# Binding the tyrosine pair of a DUF5618 domain protein

## The site and the starting design

Two adjacent tyrosines, followed at once by an aspartate, stand out near the end of a helix on this target, a DUF5618 domain-containing protein from the Bacteroidota/Chlorobiota group. Around them lie a lysine, an arginine, an isoleucine and a glycine from a second helix. The binder was a minibinder of 93 residues. No binding was measured for this chapter: every structure, contact and outcome described is a computed prediction.

Target sequence: MSQEELQETKQKNYAEAIRYMDNAKETLKKAGKENNQYSDCKYVRIACGTAYNGVLIALDAYLLLKGVEKKSRKSIEYYREQIGKIDKKLLNRLNIAYKVLHLEGYYDGILDARTVKDSFDEAYLIIDYIKPA

Starting binder sequence: DKKAKKLKEKLKEYLEKYQKGELNEKEKKILRALMYLSDIFFDKEKYREFIKELAEANGMTPDEVLELEVEMLAEAAMEGGEEFREFMEEVMQ

Predicted starting complex, target first:
Amino acid sequence: MSQEELQETKQKNYAEAIRYMDNAKETLKKAGKENNQYSDCKYVRIACGTAYNGVLIALDAYLLLKGVEKKSRKSIEYYREQIGKIDKKLLNRLNIAYKVLHLEGYYDGILDARTVKDSFDEAYLIIDYIKPA
Amino acid sequence: DKKAKKLKEKLKEYLEKYQKGELNEKEKKILRALMYLSDIFFDKEKYREFIKELAEANGMTPDEVLELEVEMLAEAAMEGGEEFREFMEEVMQ
């Protein structure tokens, strides 16, 4: 892949991942918030699931940039295996994001606004891996 | 209805273990999947609206987000072993 193609891949996928994060933040506005607690876990679940998909977009782009052929299967084990071969720090970030966005956010629908914000911060840390120069 | 009863019984089993602090990380993933699947079987209208709004937030069709949900359930089934996989296959039909 040429340097021009690499930069285009970063720009396209970074913008897409950020769009998912913007959508997630808009979704959180629908949840309602009082005293640092969201009122409707449905919208917390949707927002965190949307953010997690933004993370997966970034990870797919990252693997493409590293020459890894994309597979249709998107299990956590797939990402752990492929990322673990390349970057242990990113693997650790993936495991944190899986826990806080996918398990705690999407499935559990946590209502604590500080925790949700910290979960979103974890998503941005991963998305920054494909940030254009 | 028989599938709903089996789901309730399995969910109760995992919730009791959870309250006692007896679930490991793998079993916690299974509990989360069972709780999500419970919405499917006990409030289909609520689940349909959830999927519609999730699809909108992700710029996807409802069918596309349902495909992602199927992958998550398959992941939970793989971690739950033979008994759980057989149960999930029964429920998904």
């Amino acid at each position: 892949m040429s340097q021009e193609e690499l930069q285009e891949t970063k720009q396209k996928n970074y913008a897409e991942a950020i769009r998912y994060m913007d959508n997630a933040k808009e979704t959180l506005k629908k949840a309602g918030k009082e005293n640092n607690q969201y009122s409707d876990c449905k919208y917390v679940r949707i927002a965190c699931g949307t953010a997690y998909n933004g993370v997966l977009i970034a990870l797919d782009a990252y693997l493409l940039l590293k020459g890894v052929e994309k597979k249709s299967r998107k299990s956590i084990e797939y990402y752990r295996e492929q990322i673990g071969k390349i970057d242990k720090k990113l693997l650790n970030r993936l495991n944190i994001a899986y826990k806080v966005l996918h398990l705690e956010g999407y499935y559990d629908g946590i209502l604590d606004a500080r925790t949700v914000k910290d979960s979103f911060d974890e998503a941005y840390l991963i998305i920054d891996y494909i940030k254009p120069a | 209805d028989k599938k709903a009863k089996k789901l309730k019984e399995k969910l109760k089993e995992y919730l009791e273990k959870y309250q006692k602090g007896e679930l490991n990380e793998k079993e916690k993933k299974i509990l989360r999947a069972l709780m999500y699947l419970s919405d499917i079987f006990f409030d289909k209208e609520k689940y349909r609206e959830f999927i519609k709004e999730l699809a909108e937030a992700n710029g996807m069709t409802p069918d596309e987000v349902l495909e992602l949900e199927v992958e998550m359930l398959a992941e939970a089934a793989m971690e739950g072993g033979e008994e759980f996989r057989e149960f999930m296959e029964e429920v998904m039909q």

The tyrosines are Y106 and Y107 of the target, and the aspartate is D108. In the starting design, binder helix 2 reached them with R32 and Y36, helix 3 with F50 and L54, and helix 4 with E69 and M72. Helix 3 also met target K42, Y43, R45 and I46 through E53, F50 and L54, and target Y20, T50 and N53 through N58. Each trial below was built on the best design so far and compared with it.

## Around N53 and Y107

Trial 1 combined N58->W with E71->W. On helix 3, N58 had hydrogen-bonded to target T50 and N53, its backbone had bonded to Y20, and it had lain against Y20 and T50. E71, on helix 4, had only brushed K74. The pair was predicted to bind far more weakly, so the starting design was kept. The model could not settle on a placement, leaving no new contacts to read. The bulk of tryptophan at a polar position may have been part of the problem, though the two replacements were not separated.

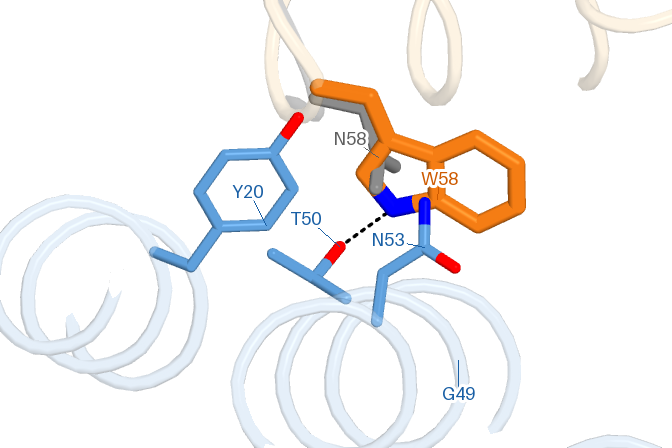
Close-up of N58->W, with the old side chain in gray, the new one in orange and target residues Y20, G49, T50 and N53 in blue. The close-ups each come from a single predicted structure, whose polar contacts are dashed; a bond that most other predictions lack is treated as absent in the text.

Trial 2 made one replacement, M72->D, on helix 4. M72 had rested on target H102 and Y107. By the model, the variant was far less likely to bind, and it was set aside. Its placement was too uncertain to show what D72 touched. A negative charge probably suited this place poorly, where a nonpolar side chain had covered an aromatic one.

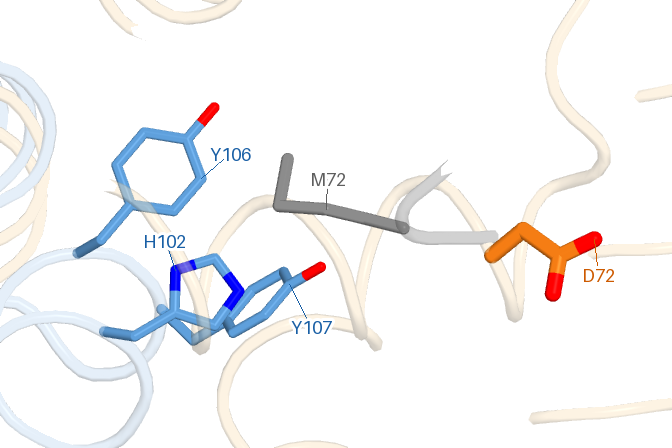
Close-up of M72->D laid onto the earlier design's pose, with target residues H102, Y106 and Y107.

Trial 3 paired M35->K on helix 2 with L68->Q on helix 4. M35 had no lasting contact with the target, and L68 only grazed N53. The double variant was predicted to bind more tightly and became the best design so far. K35 still had no lasting contact and Q68 still only grazed N53, so the contacts do not explain the gain.

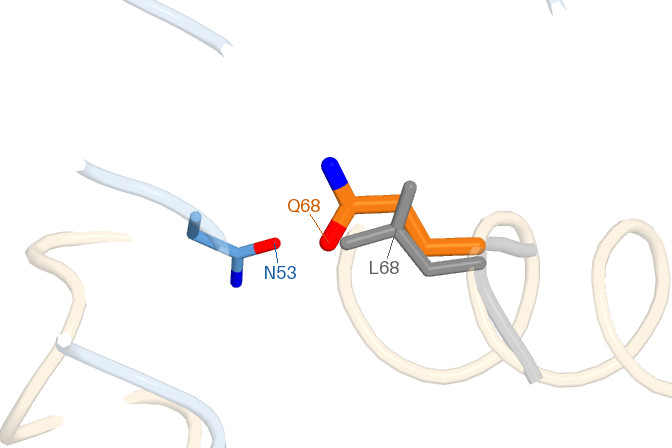
Close-up of L68->Q beside target residue N53.

Trial 4 returned to N58, now as N58->Y, together with E69->M. N58 still had its polar contacts with Y20, T50 and N53, while E69 hydrogen-bonded to Y106 and lay against it. The outcome was a large loss in predicted binding, and the design from trial 3 stayed in place. No reliable placement emerged. Both replacements removed a polar partner, which may have mattered, but their shares cannot be told apart.

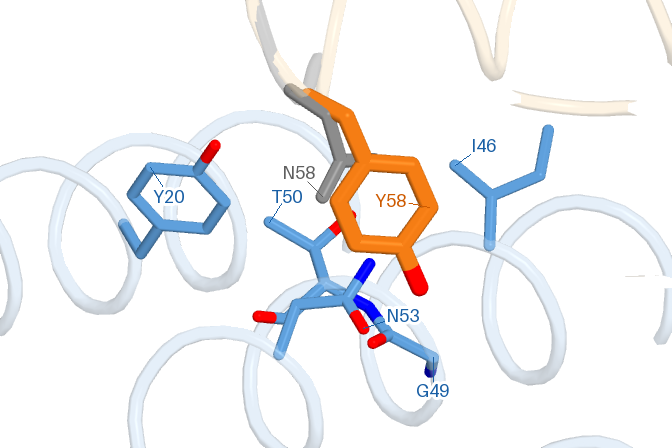
Close-up of N58->Y laid onto the earlier design's pose, with target residues Y20, I46, G49, T50 and N53.

## The K42, R45 and I46 face

Trial 5 changed two helix 3 residues, F50->M and E53->L. F50 had covered target R45, I46 and Y106. E53 had formed a salt bridge with K42, and had hydrogen-bonded to Y43 and lain against it. Predicted binding was far weaker, and the replacements were not carried forward. The new contacts could not be read with any confidence. One likely cost was the loss of the negative charge facing K42; the effect of M50 remained unresolved.

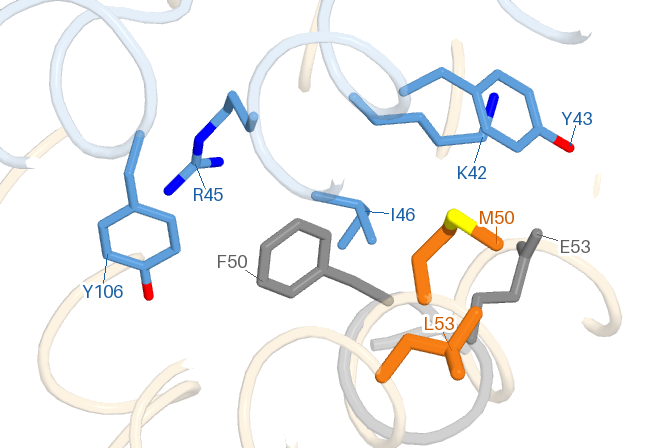
Close-up of F50->M and E53->L, with target residues K42, Y43, R45, I46 and Y106.

Trial 6 kept an aromatic residue at one position and a small polar one at the other: F50->W and N58->S. The old side chains were the F50 that covered R45, I46 and Y106, and the N58 that bonded to T50 and N53. The model rated this pair far less likely to bind, and the best design so far was unchanged. With no dependable pose, the contacts do not explain the loss or assign it to either replacement.

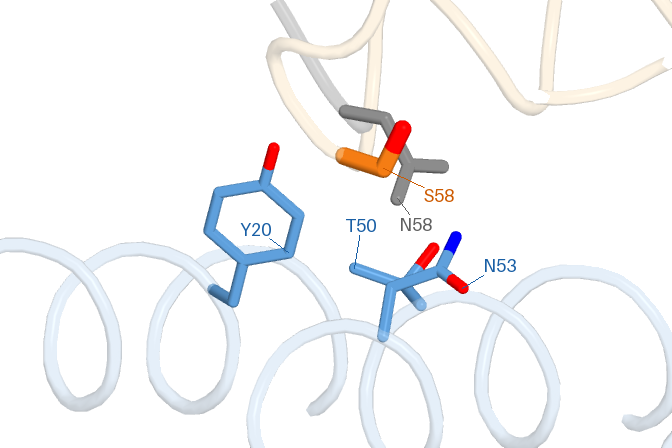
Close-up of N58->S, with target residues Y20, T50 and N53.

## The helix 3 turn by Y20 and N23

Trial 7 tested N58->M alongside K28->R. N58 held the same polar contacts as before; K28, on helix 2, had no lasting contact. The variant was predicted to bind far more weakly and was dropped. Here a pose could be read, and it had shifted. R28 gained a salt bridge with D108 and M58 lay against G49 and T50, but F50 lost Y106, and E53 lost Y43 while touching I46. The new salt bridge apparently did not make up for the contacts lost elsewhere.

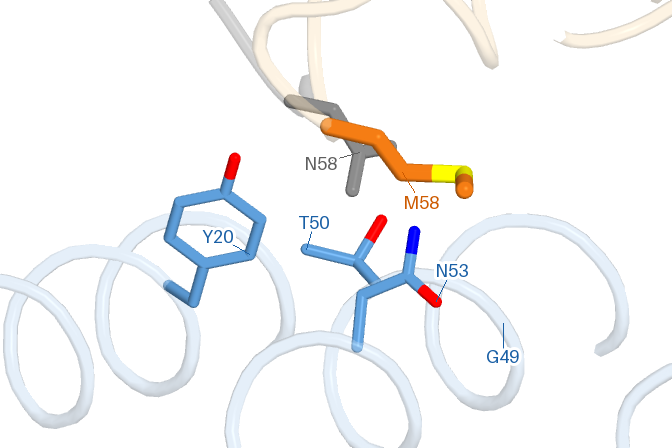
Close-up of N58->M, with target residues Y20, G49, T50 and N53.

Trial 8 was the single replacement A57->H on helix 3. A57 had met the target through its backbone, which hydrogen-bonded to N23. Predicted binding fell by a large margin, and A57 was retained. The model gave no trustworthy arrangement for H57. Since nothing else changed, the larger side chain was probably hard to fit where alanine had been.

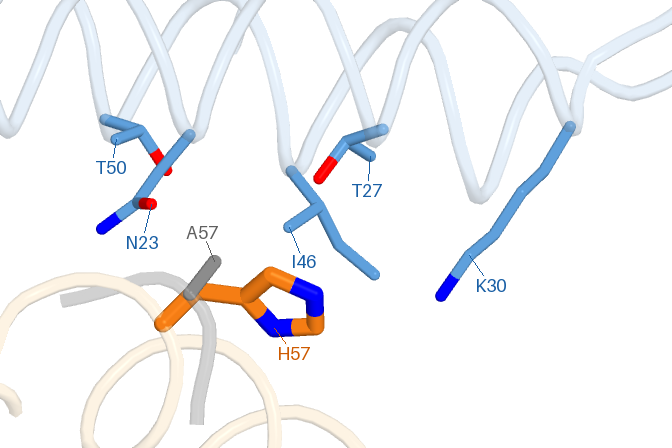
Close-up of A57->H, with target residues N23, T27, K30, I46 and T50.

Trial 9 joined N58->L with E69->M. Again N58 had bonded to Y20, T50 and N53, and E69 to Y106. By the model, binding became far less likely, and neither replacement was kept. The placement was unclear. Two polar side chains had given way to nonpolar ones, a plausible source of the loss, though not one that can be pinned to either position.

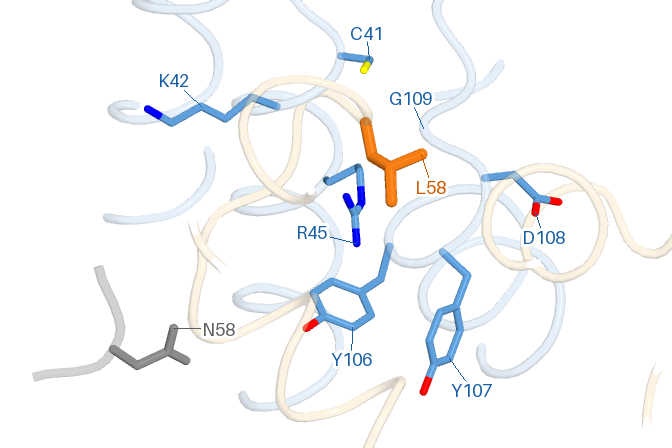
Close-up of N58->L laid onto the earlier design's pose, with target residues including K42, R45, Y106, Y107 and D108.

## F50 and L54 over Y106

Trial 10 put F50->Y with E79->H. F50 had covered R45, I46 and Y106, while E79, on helix 4, had sat near the like charge of target E77. The result was much weaker predicted binding, and the best design so far stood. No firm pose was found. The added hydroxyl of Y50 may have been unwelcome in a largely nonpolar contact, but H79 could equally have contributed.

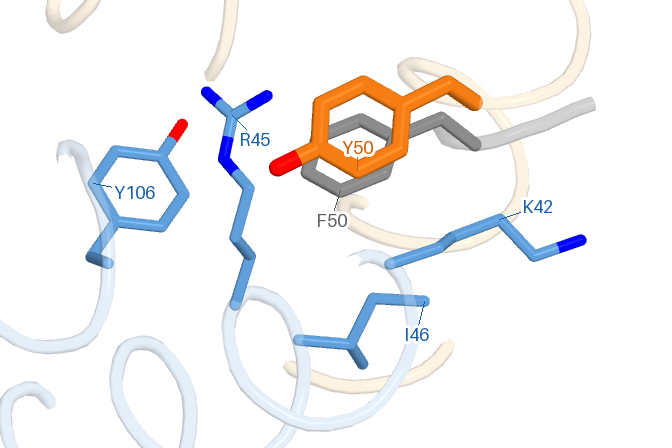
Close-up of F50->Y, with target residues K42, R45, I46 and Y106.

Trial 11 brought L54->K and E69->Q. L54 had lain against target I46 and Y106, and E69 had bonded to Y106. This double variant was predicted to bind far more weakly, so both old residues were kept. Its contacts could not be assigned. A charged lysine probably fitted poorly against I46, although Q69 may have added to the loss.

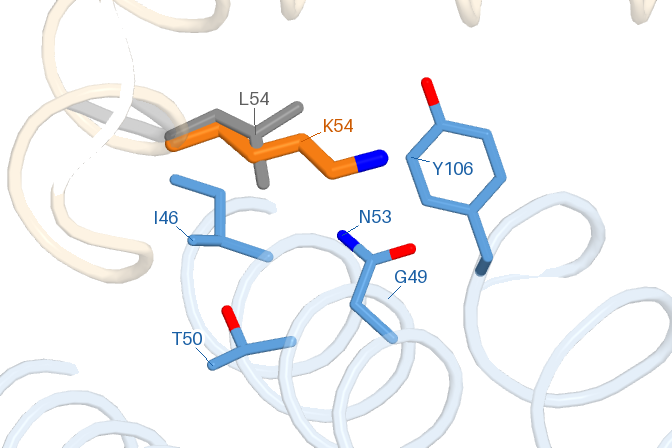
Close-up of L54->K, with target residues I46, G49, T50, N53 and Y106.

Trial 12 made two conservative replacements, L54->I and Q68->N. L54 touched I46 and Y106; Q68, introduced in trial 3, grazed N53. Even so, the model judged the variant far less likely to bind, and it went no further. The pose was not dependable, so the contacts offer no explanation and the two effects remain mixed.

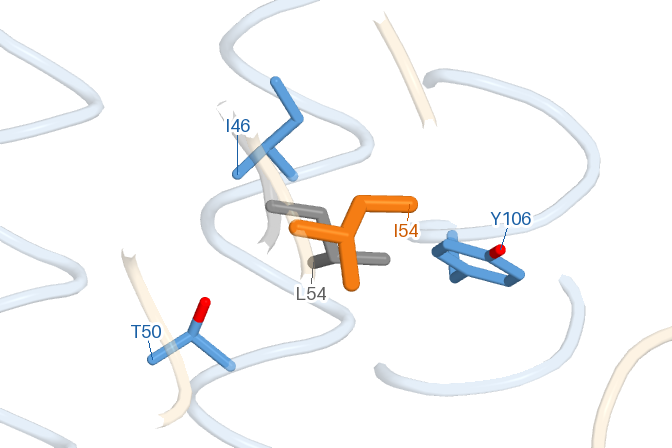
Close-up of L54->I, with target residues I46, T50 and Y106.

## From K42 to the tyrosine pair

Trial 13 isolated E53->I. E53 had paired with K42 through a salt bridge and had hydrogen-bonded to Y43 as well as lying against it. The variant was predicted to bind more weakly, though without the collapse seen in many others, and E53 was kept. I53 lay against Y43 and I46. Those nonpolar contacts seemingly did not repay the lost charge pairing with K42.

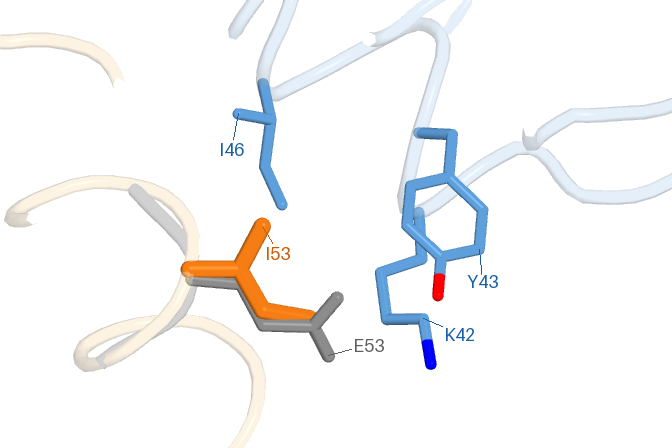
Close-up of E53->I, with target residues K42, Y43 and I46.

Trial 14 isolated L54->V. L54 had covered I46 and Y106. The replacement was predicted to bind more tightly, and V54 was carried forward. V54 touched only Y106, but F50 now also reached K42, the Q68 backbone hydrogen-bonded to Y107, and E69 bonded to Y107. In exchange, Y36 lost Y107 and E53 lost Y43. The smaller side chain may have let the neighbors settle differently.

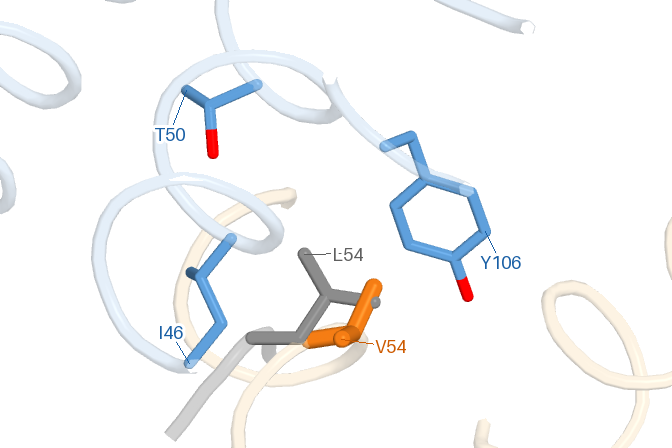
Close-up of L54->V, with target residues I46, T50 and Y106.

Trial 15 made E69->L alone. In the new best design, E69 hydrogen-bonded to Y107. Predicted binding dropped sharply, and E69 stayed. The model offered no secure view of L69. Leucine cannot form the side-chain hydrogen bond that glutamate had supplied, which was probably a main part of the cost.

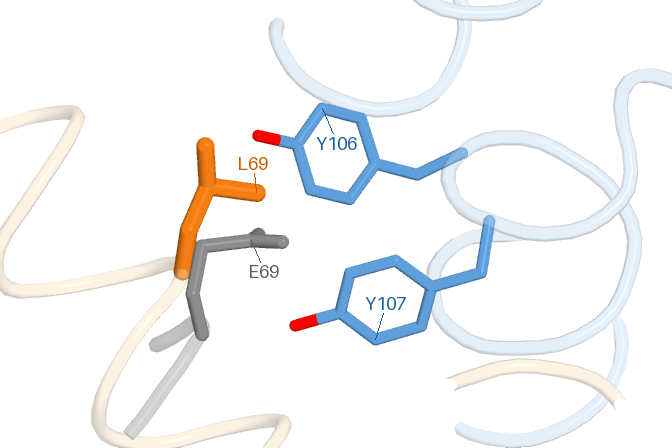
Close-up of E69->L, with target residues Y106 and Y107.

## G49, N53 and the helix 5 flank

Trial 16 set N58->M, now beside V54, together with F87->L on helix 5. N58 bonded to T50 and N53, and through its backbone to Y20, while lying against all three. F87 had no lasting target contact. The pair was predicted to bind more tightly and became the best design so far. M58 kept the backbone bond to Y20 and lay against G49, N53 and Y106; L87 still touched nothing lastingly. Methionine's nonpolar reach to Y106 may have helped, but L87's share is unknown.

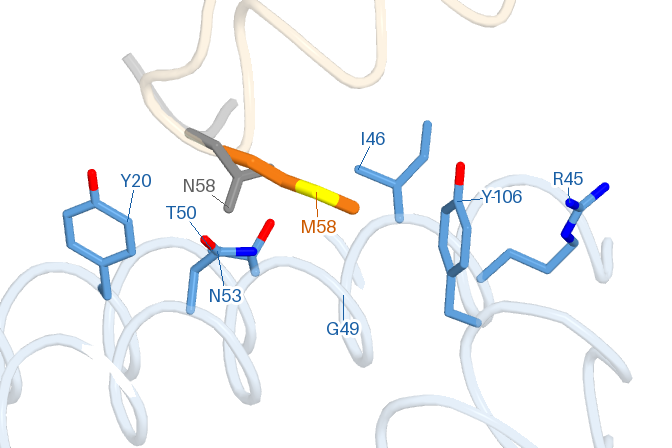
Close-up of N58->M, with target residues Y20, R45, I46, G49, T50, N53 and Y106.

## L103, Y107 and D108

Trial 17 combined R32->P on helix 2 with M72->F on helix 4. R32 had lain against L103 and Y107 and formed a salt bridge with D108; M72 had rested on Y107. The model predicted far weaker binding, and the design from trial 16 was kept. The pose shifted. P32 still touched L103 and Y107, F72 moved to Y52 and H102, and K28 paired with E104. M58 lost Y106, and the Q68 backbone lost Y107. Losing R32's charge opposite D108 was a likely cost, though F72 may also have contributed.

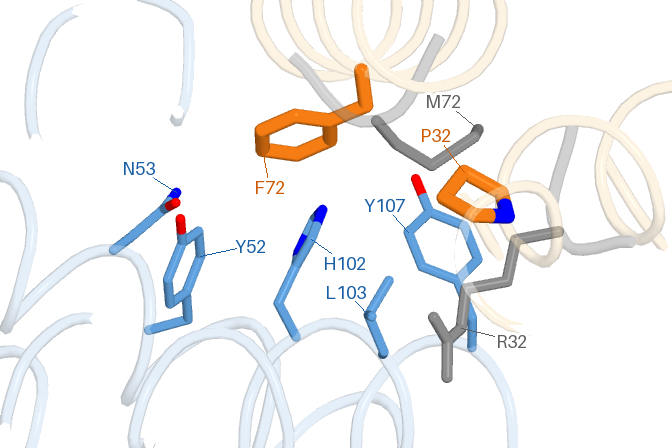
Close-up of R32->P and M72->F, with the old binder laid onto the new pose and target residues Y52, N53, H102, L103 and Y107.

Trial 18 paired R32->L with V54->W. R32 held the same contacts with L103, Y107 and D108, and V54 lay against Y106. The variant was far less likely to bind, by the model, and was rejected. In another shifted pose, L32 met Y106 and Y107, while W54 covered I46, G49 and Y106 and bonded to T50. Y18 bonded to D108 and E25 paired with R80, yet M58 lost G49 and Y106. The missing R32 charge again offers a plausible reason, with W54's bulk a possible second one.

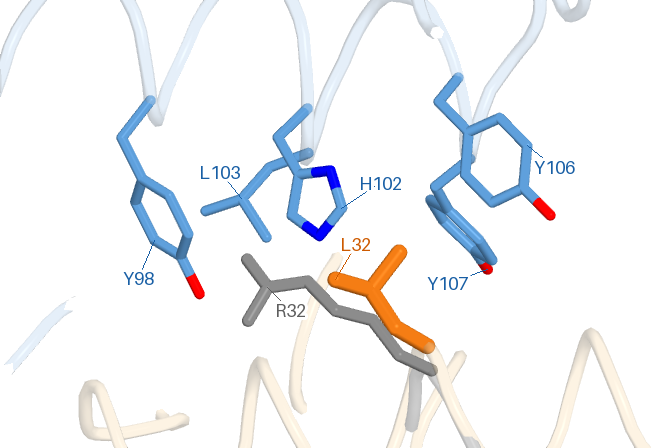
Close-up of R32->L, with the old binder laid onto the new pose and target residues Y98, H102, L103, Y106 and Y107.

## The final design

The best design overall was the one from trial 16, carrying M35->K, L54->V, N58->M, L68->Q and F87->L. It was predicted to bind far more tightly than the starting design, with a confidently modelled interface.

Final binder sequence: DKKAKKLKEKLKEYLEKYQKGELNEKEKKILRALKYLSDIFFDKEKYREFIKEVAEAMGMTPDEVLEQEVEMLAEAAMEGGEEFRELMEEVMQ

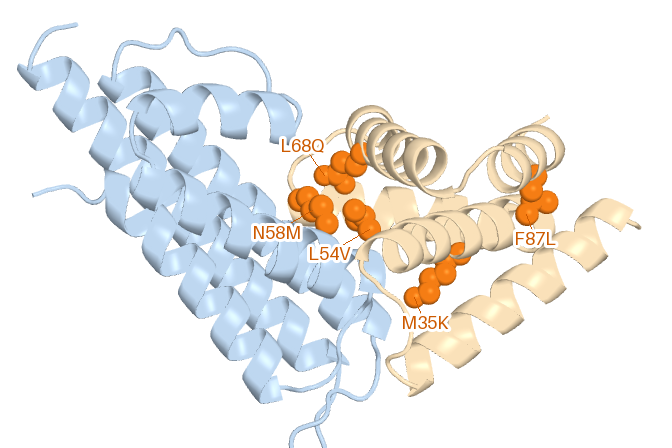
The whole final complex, with the target in pale blue, the binder in pale orange and the side chains that differ from the start as orange spheres.

## What this target wants from a binder

The predictions favor charge pairing at both edges of the site. An acid at binder position 53 suited target K42: isoleucine alone was weaker there, and leucine failed in company with another replacement. An arginine at 32 suited D108, though both of its replacements were tested in pairs.

Between these edges, the predictions favor nonpolar cover over I46 and Y106. Phenylalanine at 50 was never bettered, but none of its replacements was tested alone. At 54, valine alone improved on leucine; lysine, isoleucine and tryptophan each failed alongside a second change. Position 57 favored small alanine over histidine.

Position 58 depended on its surroundings. Methionine failed with R28 when leucine was at 54, yet was favored with L87 once valine was there. Tryptophan, tyrosine, serine and leucine all failed in pairs, before V54 was present.

Near Y107, glutamate at 69 and methionine at 72 were favored. Leucine alone at 69 and aspartate alone at 72 were both costly; the other replacements there were tested only in combination. Glutamine at 68 arrived with K35 in a favorable pair, so its own value is unproven.

The main things to avoid, on these predictions, are a negative charge at 72, loss of the acids at 53 and 69, and a bulky side chain at 57. New contacts alone are a poor guide: several variants gained a salt bridge or a hydrogen bond and were still predicted to bind far more weakly.